# Side-chain changes in a nanobody designed against a Sterolibacteriaceae thioesterase

The target was a thioesterase from Sterolibacteriaceae, with the sequence: MFGQPFQFAISRQLSTLPTVPMKFDPRRLAAGAYPFAMTVEPRFADMDIVKHINNLAVAEYYEEARVRFLMEVLGEDFLFRAREFRLLVARASYDYLHEARYPTPLEVRAGIARLGRSSFDLAMALFQDERCIGLADVVKVHLVAGKPAPLPAELRAQLESRALRLAPTG

The starting nanobody, numbered sequentially rather than by an antibody scheme, was: QLQLVESGGGLVQAGGSLRLSCTASGSTFIMGWFRQGPGKEREFVAYITIRFGRTYYADSVKGRFTISRDNAKNTLYLQMNSLKSEDTAVYYCAALEDANDLGAVWGKGTRVTVSS

Predicted structure:
Amino acid sequence: MFGQPFQFAISRQLSTLPTVPMKFDPRRLAAGAYPFAMTVEPRFADMDIVKHINNLAVAEYYEEARVRFLMEVLGEDFLFRAREFRLLVARASYDYLHEARYPTPLEVRAGIARLGRSSFDLAMALFQDERCIGLADVVKVHLVAGKPAPLPAELRAQLESRALRLAPTG
Amino acid sequence: QLQLVESGGGLVQAGGSLRLSCTASGSTFIMGWFRQGPGKEREFVAYITIRFGRTYYADSVKGRFTISRDNAKNTLYLQMNSLKSEDTAVYYCAALEDANDLGAVWGKGTRVTVSS
């Protein structure tokens, strides 16, 4: 199966090469899989010299959406809890499927892919012109006094209610 | 260590205006204002995202308060108009330094008193 090329930014110019296999669930490409969405208006300063939105700017879009999502999950007060409550990014990965273009608005979508005892996986996707152009995955770890600690029950419940909505496989 | 210093609090008559400032000693990802009135729990007022400048307000202050930031001066502002006695509180600046580690830093607060 050669689904849409999910090559990095140069894949369209190298169509004679074999498609690189992608290791993600293709249901992740559907906007309806995600319970959260945030519109992004790209800035002129986000472009690189070849007039595409650069990957650092794209990473920043995901960062703001991630924090906005957690504010929605926990309310504004969660960001301003005591210093000993922290949610650390332990790992982040990005798949760039198609180039992002200025000035067309983008949409970052998010949902919970996995809940562990002290961690959770945040799944994100970037859309432009109603097409998924990228995916991001972030592992967050709950820390108390600098050490991993169980997710508080209220946080766990709110995260569970924001799980990805993947279509049934058949 | 990131430090936040508030200023601009004071006594003001109902219907009046006041502008609060908060200067950060280092980089911030999100900055915001919270307040705590006499005998009340701390409540959210407003925040702004630093990179994209998105603003969010508590319903009780929408249309009366404006949050803004001067990135060159690393300073957060809260313009408070049409003040009411219910706005009397200690106002706290808060910030997140980094999107990858969501632990907040707080200022010591500045007092606002709205007289009738």

All structures and outcomes described here were computed, and none was measured.

## The target's Glu60–Val67 helical face and Phe85–Val89 strand

The first variant changed binder Phe29 to Tyr and Asn100 to Arg, and was predicted to bind worse. Tyr29 exchanged packing against target Glu63 and Val67 for a hydrogen bond to Glu63. Arg100 kept the backbone pairing with target Val89 but lost the packing there and the hydrogen bond to target Arg66, beside which a positive charge may be unwelcome. Either change could have been responsible.

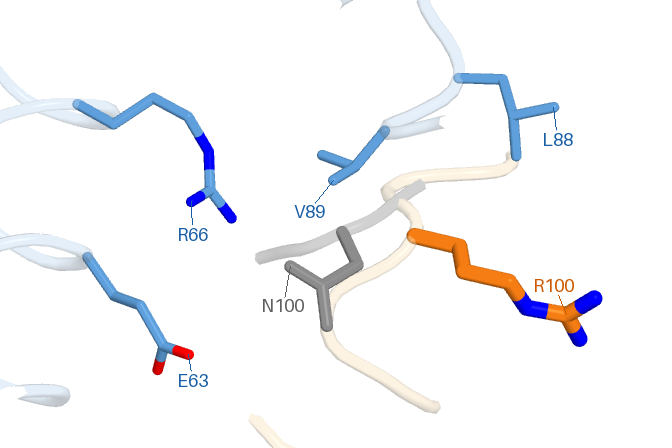
Binder Asn100 to Arg near target Arg66 and Val89, with the old side chain gray, the new one orange and target residues blue. Throughout, dashed lines are the polar contacts of just the one model drawn; a bond that most other predictions lack is treated as absent in the text.

Changing binder Phe52 to Tyr left predicted binding about the same, and the parent sequence was kept. The ring still lay against target Arg43 and Glu60, and gained a hydrogen bond to Glu60 and contact with Ala57. It left target Tyr61 and Glu64, however, so gains and losses may have cancelled.

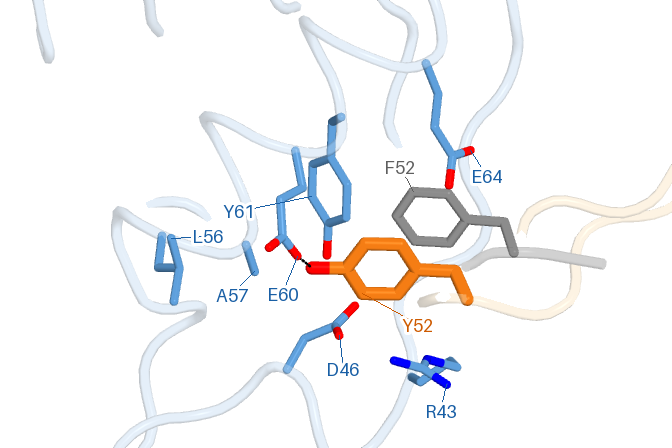
Binder Phe52 to Tyr, with target Arg43, Ala57, Glu60, Tyr61 and Glu64.

Binder Ala99 to His underperformed in silico. Alanine had touched target Glu63 and hydrogen-bonded through its backbone to Arg66, whereas histidine lay against Val89. Binder Asn100 lost its backbone bond to target Val89, and binder Thr49 its contacts with target Glu64, suggesting that the ring disturbed how the nanobody was seated.

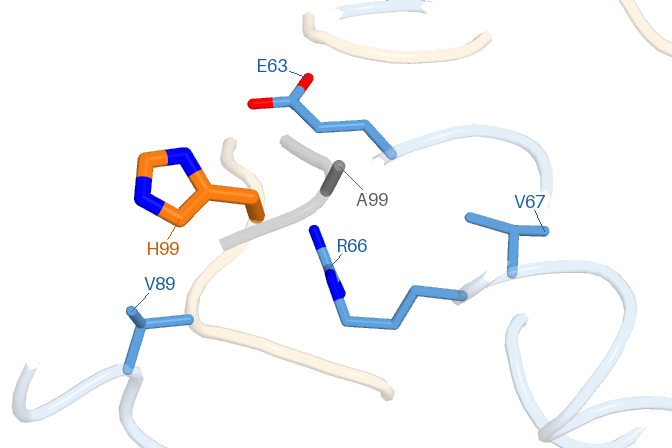
Binder Ala99 to His, with target Glu63, Arg66 and Val89.

Together, binder Thr49 to Ser and Leu102 to Asn were predicted to strengthen binding, and this variant became the parent sequence. Ser49 kept the hydrogen bond to target Glu64 without threonine's packing. Leu102 had rested against target Phe78 and paired with the Leu87 backbone; Asn102 stayed against Phe78 and bonded to the backbones of Phe78, Phe85 and Leu87. An amide, both donor and acceptor, plausibly suited this exposed main chain, although neither change was tested alone.

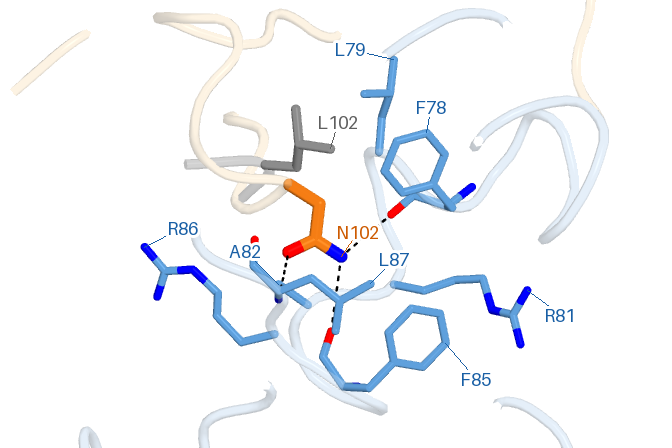
Binder Leu102 to Asn, with target Phe78, Phe85 and Leu87.

With binder Phe29 changed to Ile and Asn102 to Asp, predicted binding was far weaker. Ile29 left target Val67 and only grazed Glu63. Asp102 formed a salt bridge with target Lys140 but, of its backbone partners, retained only Leu87. A carboxylate cannot donate hydrogen bonds, which may have compounded the loss of aromatic packing.

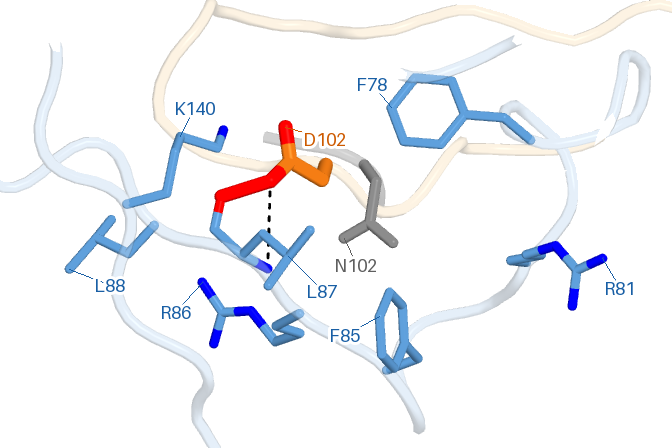
Binder Asn102 to Asp, with target Phe78, Phe85, Leu87 and Lys140.

The variant combining binder Ser49 to Ile with Ala99 to Ser ranked worse. Ile49 touched target Glu64 but could not hydrogen-bond to it, while Ser99 added bonds to target Glu63 and Arg66. Binder Phe52 also lost target Tyr61, and binder Arg54 its bond to target Thr39, so disruption around position 49 may have outweighed the gains.

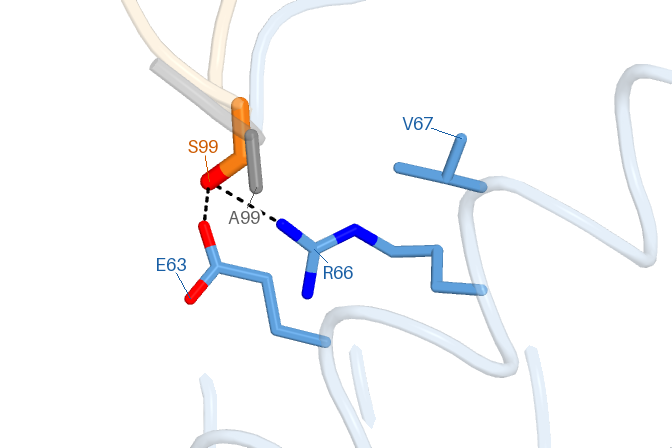
Binder Ala99 to Ser, with target Glu63, Arg66 and Val67.

## The surfaces around target Arg43 and Arg68

Changing binder Arg51 to Gly and Tyr56 to Phe was predicted to weaken binding. Gly51 preserved the backbone hydrogen bond to target Arg43 but surrendered the packing and salt bridge with Glu60. The ring at binder position 56 shifted from target Arg68 to Met71, and binder Tyr47 lost its hydrogen bond to Arg68. Both sites could have contributed.

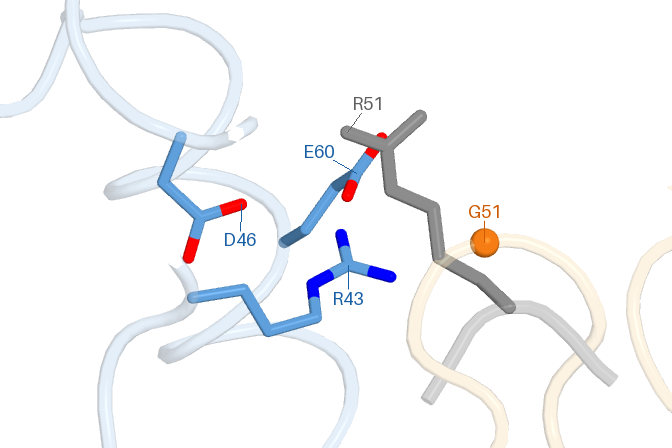
Binder Arg51 to Gly, with target Arg43, Asp46 and Glu60.

Binder Phe52 to Lys, paired with Tyr56 to Lys, also ranked worse. Lys52 gained a salt bridge to target Asp46 and replaced binder Arg51 as the backbone partner of target Arg43, but left target Tyr61 and Glu64. Lys56 scarcely reached target Arg68. Flexible, charged chains were apparently poor substitutes for one or both rings.

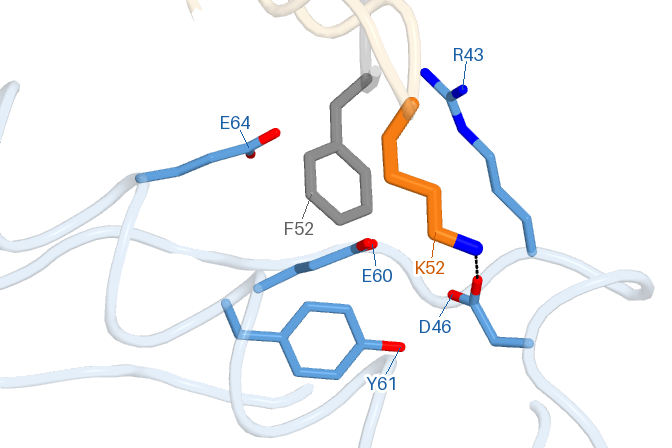
Binder Phe52 to Lys, with target Arg43, Asp46, Glu60, Tyr61 and Glu64.

## The target's Phe78–Val89 segment and its neighbours

Binder Gly103 to Arg outperformed the parent sequence in silico and was carried forward. Glycine had only brushed target Leu79 and Ala82, whereas arginine lay against Ala82 and Arg86. The added packing presumably outweighed any repulsion between the two arginines.

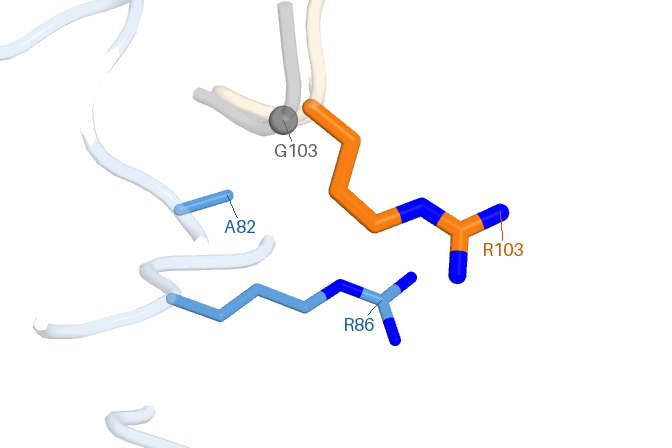
Binder Gly103 to Arg, with target Ala82 and Arg86.

A variant changing binder Asn102 to Glu was predicted to bind far worse. Glutamate formed salt bridges with target Arg66 and Lys140 and touched Val67 and Leu79, but abandoned the bonds to the Phe78, Phe85 and Leu87 backbones. This single change suggested that fitting the target's main chain mattered more here than pairing charges.

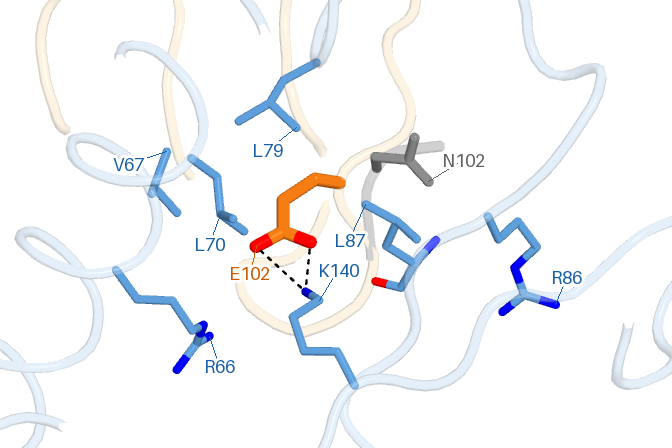
Binder Asn102 to Glu, with target Arg66, Leu79, Leu87 and Lys140.

Predicted binding was weaker after binder Ile30 was changed to Ala. Isoleucine had made only glancing contact with target Val67, Met71 and Leu79, and alanine made none that persisted. Binder Tyr47 and Leu96 gained packing on target Leu79 and Phe80, respectively, but Tyr47 lost its bond to target Arg68. Ile30 may therefore have helped position its neighbours.

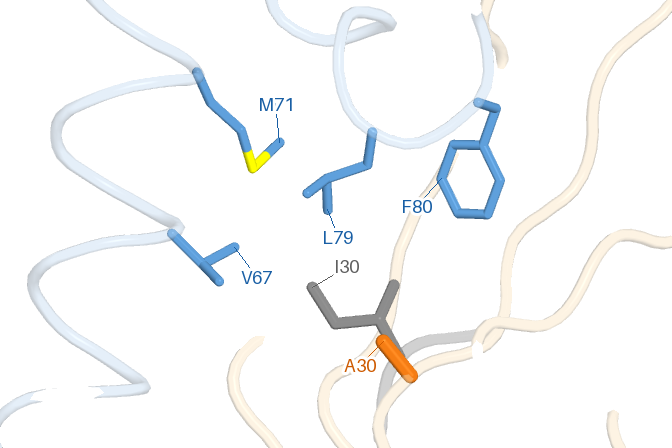
Binder Ile30 to Ala, with target Val67, Met71, Leu79 and Phe80.

Binder Asn100 to Asp was predicted to strengthen binding and entered the parent sequence. The hydrogen bond to target Arg66 became a salt bridge, while packing and backbone pairing with Val89 survived. Binder Arg51 gained a salt bridge to target Glu63, and binder Ala99 lost its backbone bond to Arg66. Adding charge without altering shape probably suited this site, despite the nearby negative Glu63.

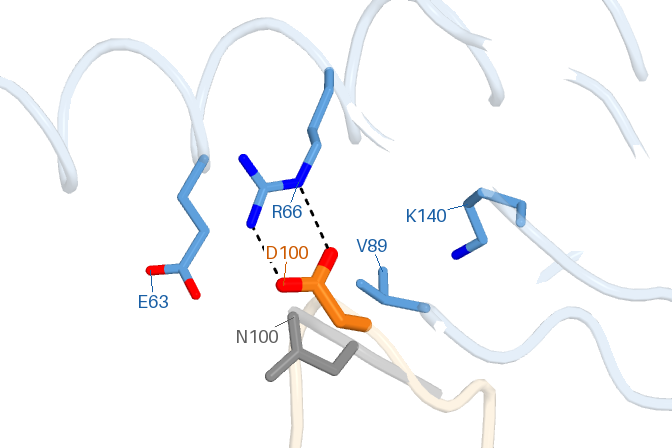
Binder Asn100 to Asp, with target Glu63, Arg66 and Val89.

Binder Ile30 to Ala, repeated in the new parent sequence, again ranked worse. Here isoleucine had rested against target Phe80, and alanine had no lasting contact. The bond from binder Tyr47 to target Arg68 disappeared again, as did the bridge from binder Arg51 to target Glu63, consistent with a supporting role for Ile30.

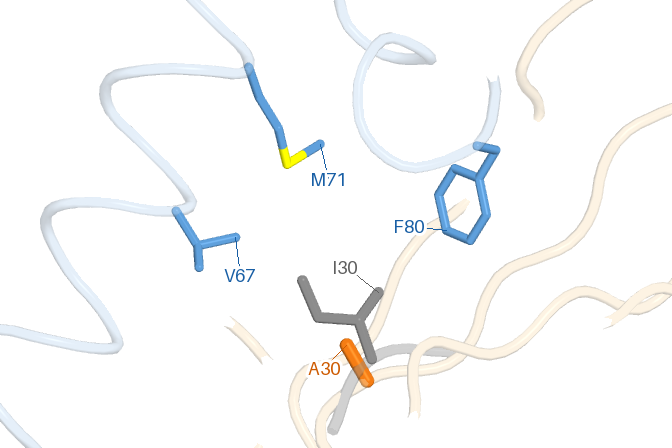
Binder Ile30 to Ala, with target Val67, Met71 and Phe80.

Changing binder Ala99 to Pro made little difference to predicted binding and was not retained. Both residues sat against target Glu63, suggesting that a compact, nonpolar side chain sufficed.

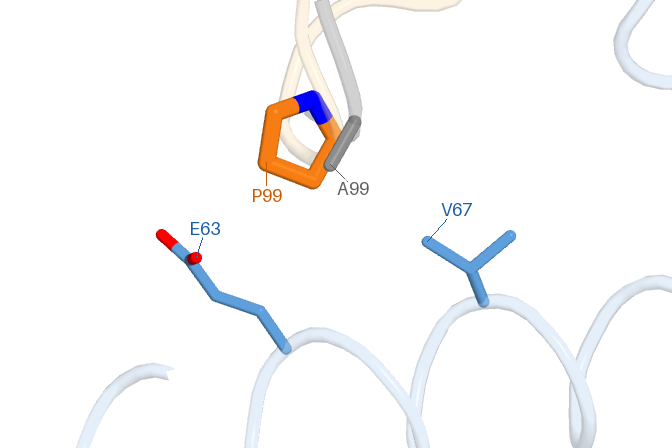
Binder Ala99 to Pro, with target Glu63 and Val67.

## Target Arg68 and the Met38–Val40 strand

Binder Tyr56 to Arg underperformed in silico. Arginine formed salt bridges with target Glu72 and Glu76, but replaced packing on target Arg68 with a nearby like charge. Binder Arg54 also came close to Arg68, and binder Tyr47 lost its bond to it. As in the Phe56 and Lys56 variants, poorer contact with Arg68 was a plausible cost.

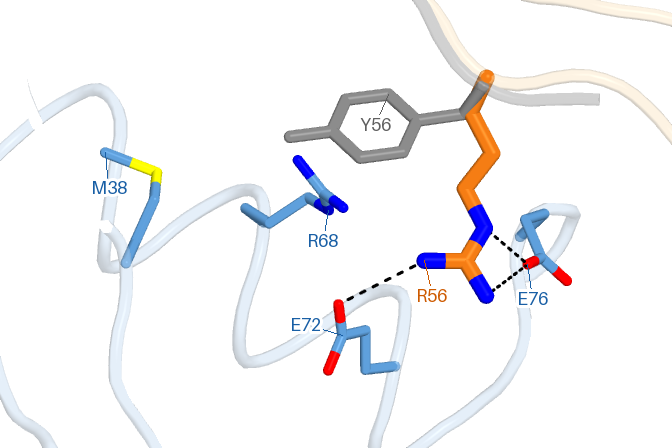
Binder Tyr56 to Arg, with target Arg68, Glu72 and Glu76.

With binder Arg54 changed to Ser, the nanobody was predicted to bind worse. Arginine had lain against target Met38 and Glu64 and hydrogen-bonded to the Thr39 backbone. Serine, probably too short to reach, kept no stable contact, and binder Phe52 lost its packing on target Arg43.

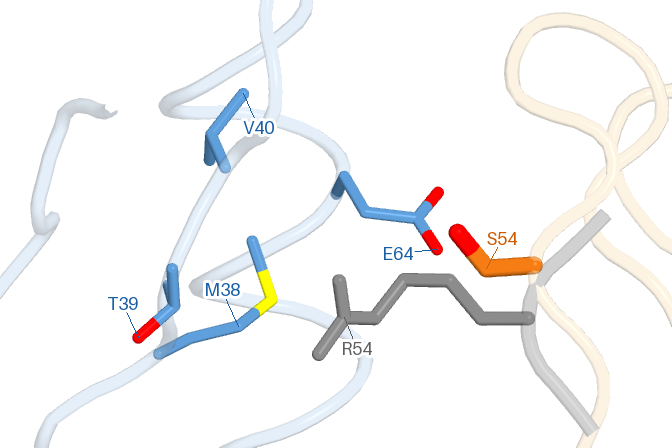
Binder Arg54 to Ser, with target Met38, Thr39 and Glu64.

## The site beside target Leu87

Binder Asn102 to Tyr ranked far worse than the parent sequence. The ring contacted target Leu70, Leu79 and Leu87, and a hydrogen bond formed to Lys140, but the bond to the Leu87 backbone was lost. Binder Arg51 and Phe52 also lost contacts with target Glu63 and Arg43, respectively, suggesting that the added bulk shifted the wider interface.

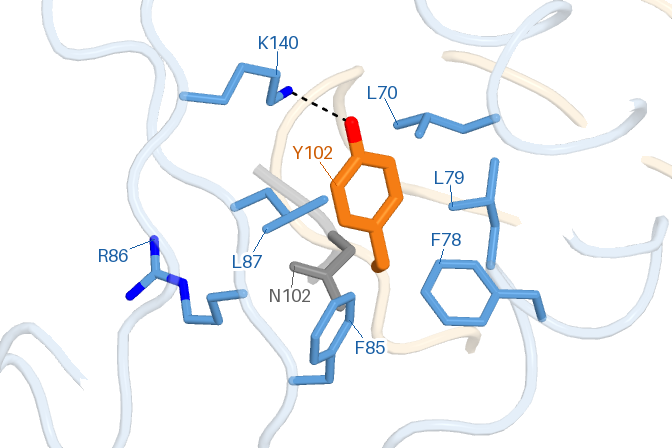
Binder Asn102 to Tyr, with target Leu70, Leu79, Leu87 and Lys140.

## The interface as a whole

The best design combined Thr49 to Ser, Asn100 to Asp, Leu102 to Asn and Gly103 to Arg, and was predicted to bind far better than the starting nanobody, with a confidently modelled interface.

Its sequence was: QLQLVESGGGLVQAGGSLRLSCTASGSTFIMGWFRQGPGKEREFVAYISIRFGRTYYADSVKGRFTISRDNAKNTLYLQMNSLKSEDTAVYYCAALEDADDNRAVWGKGTRVTVSS

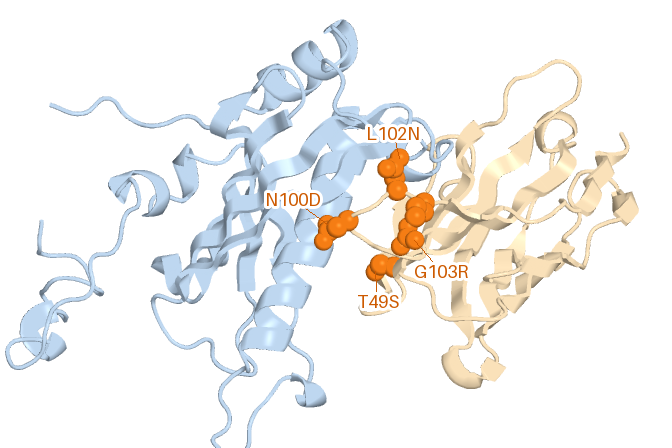
The final complex, with the target pale blue, the binder pale orange and side chains that differ from the start as orange spheres.

The predictions favoured a binder loop that followed the target's Leu87–Val89 backbone. Binder position 102 appeared most sensitive and suited a short, neutral amide: variants carrying Asp, Glu or Tyr all reached target Lys140, yet ranked far worse. The loop also preferred Asp100 opposite target Arg66, the long Arg103 against target Arg86, and compact Ala or Pro at position 99.

Elsewhere on the binder, the predictions favoured hydrophobic bulk at Ile30, an aromatic ring at 52, the reach of Arg54, and Tyr56 against target Arg68. Support for Phe29, Arg51 and a small hydroxyl side chain at 49 came only from paired changes. Binder Phe34, Ala94, Leu96, Ala104 and Trp106 surrounded target Phe80 but were never varied.

The predictions disfavoured bulky rings at binder positions 99 and 102, positive charge at 56, and changes that broke the bond from binder Tyr47 to target Arg68. New salt bridges accompanied stronger predicted binding when the changed residue kept its packing and backbone bonds, and weaker predicted binding when it gave them up.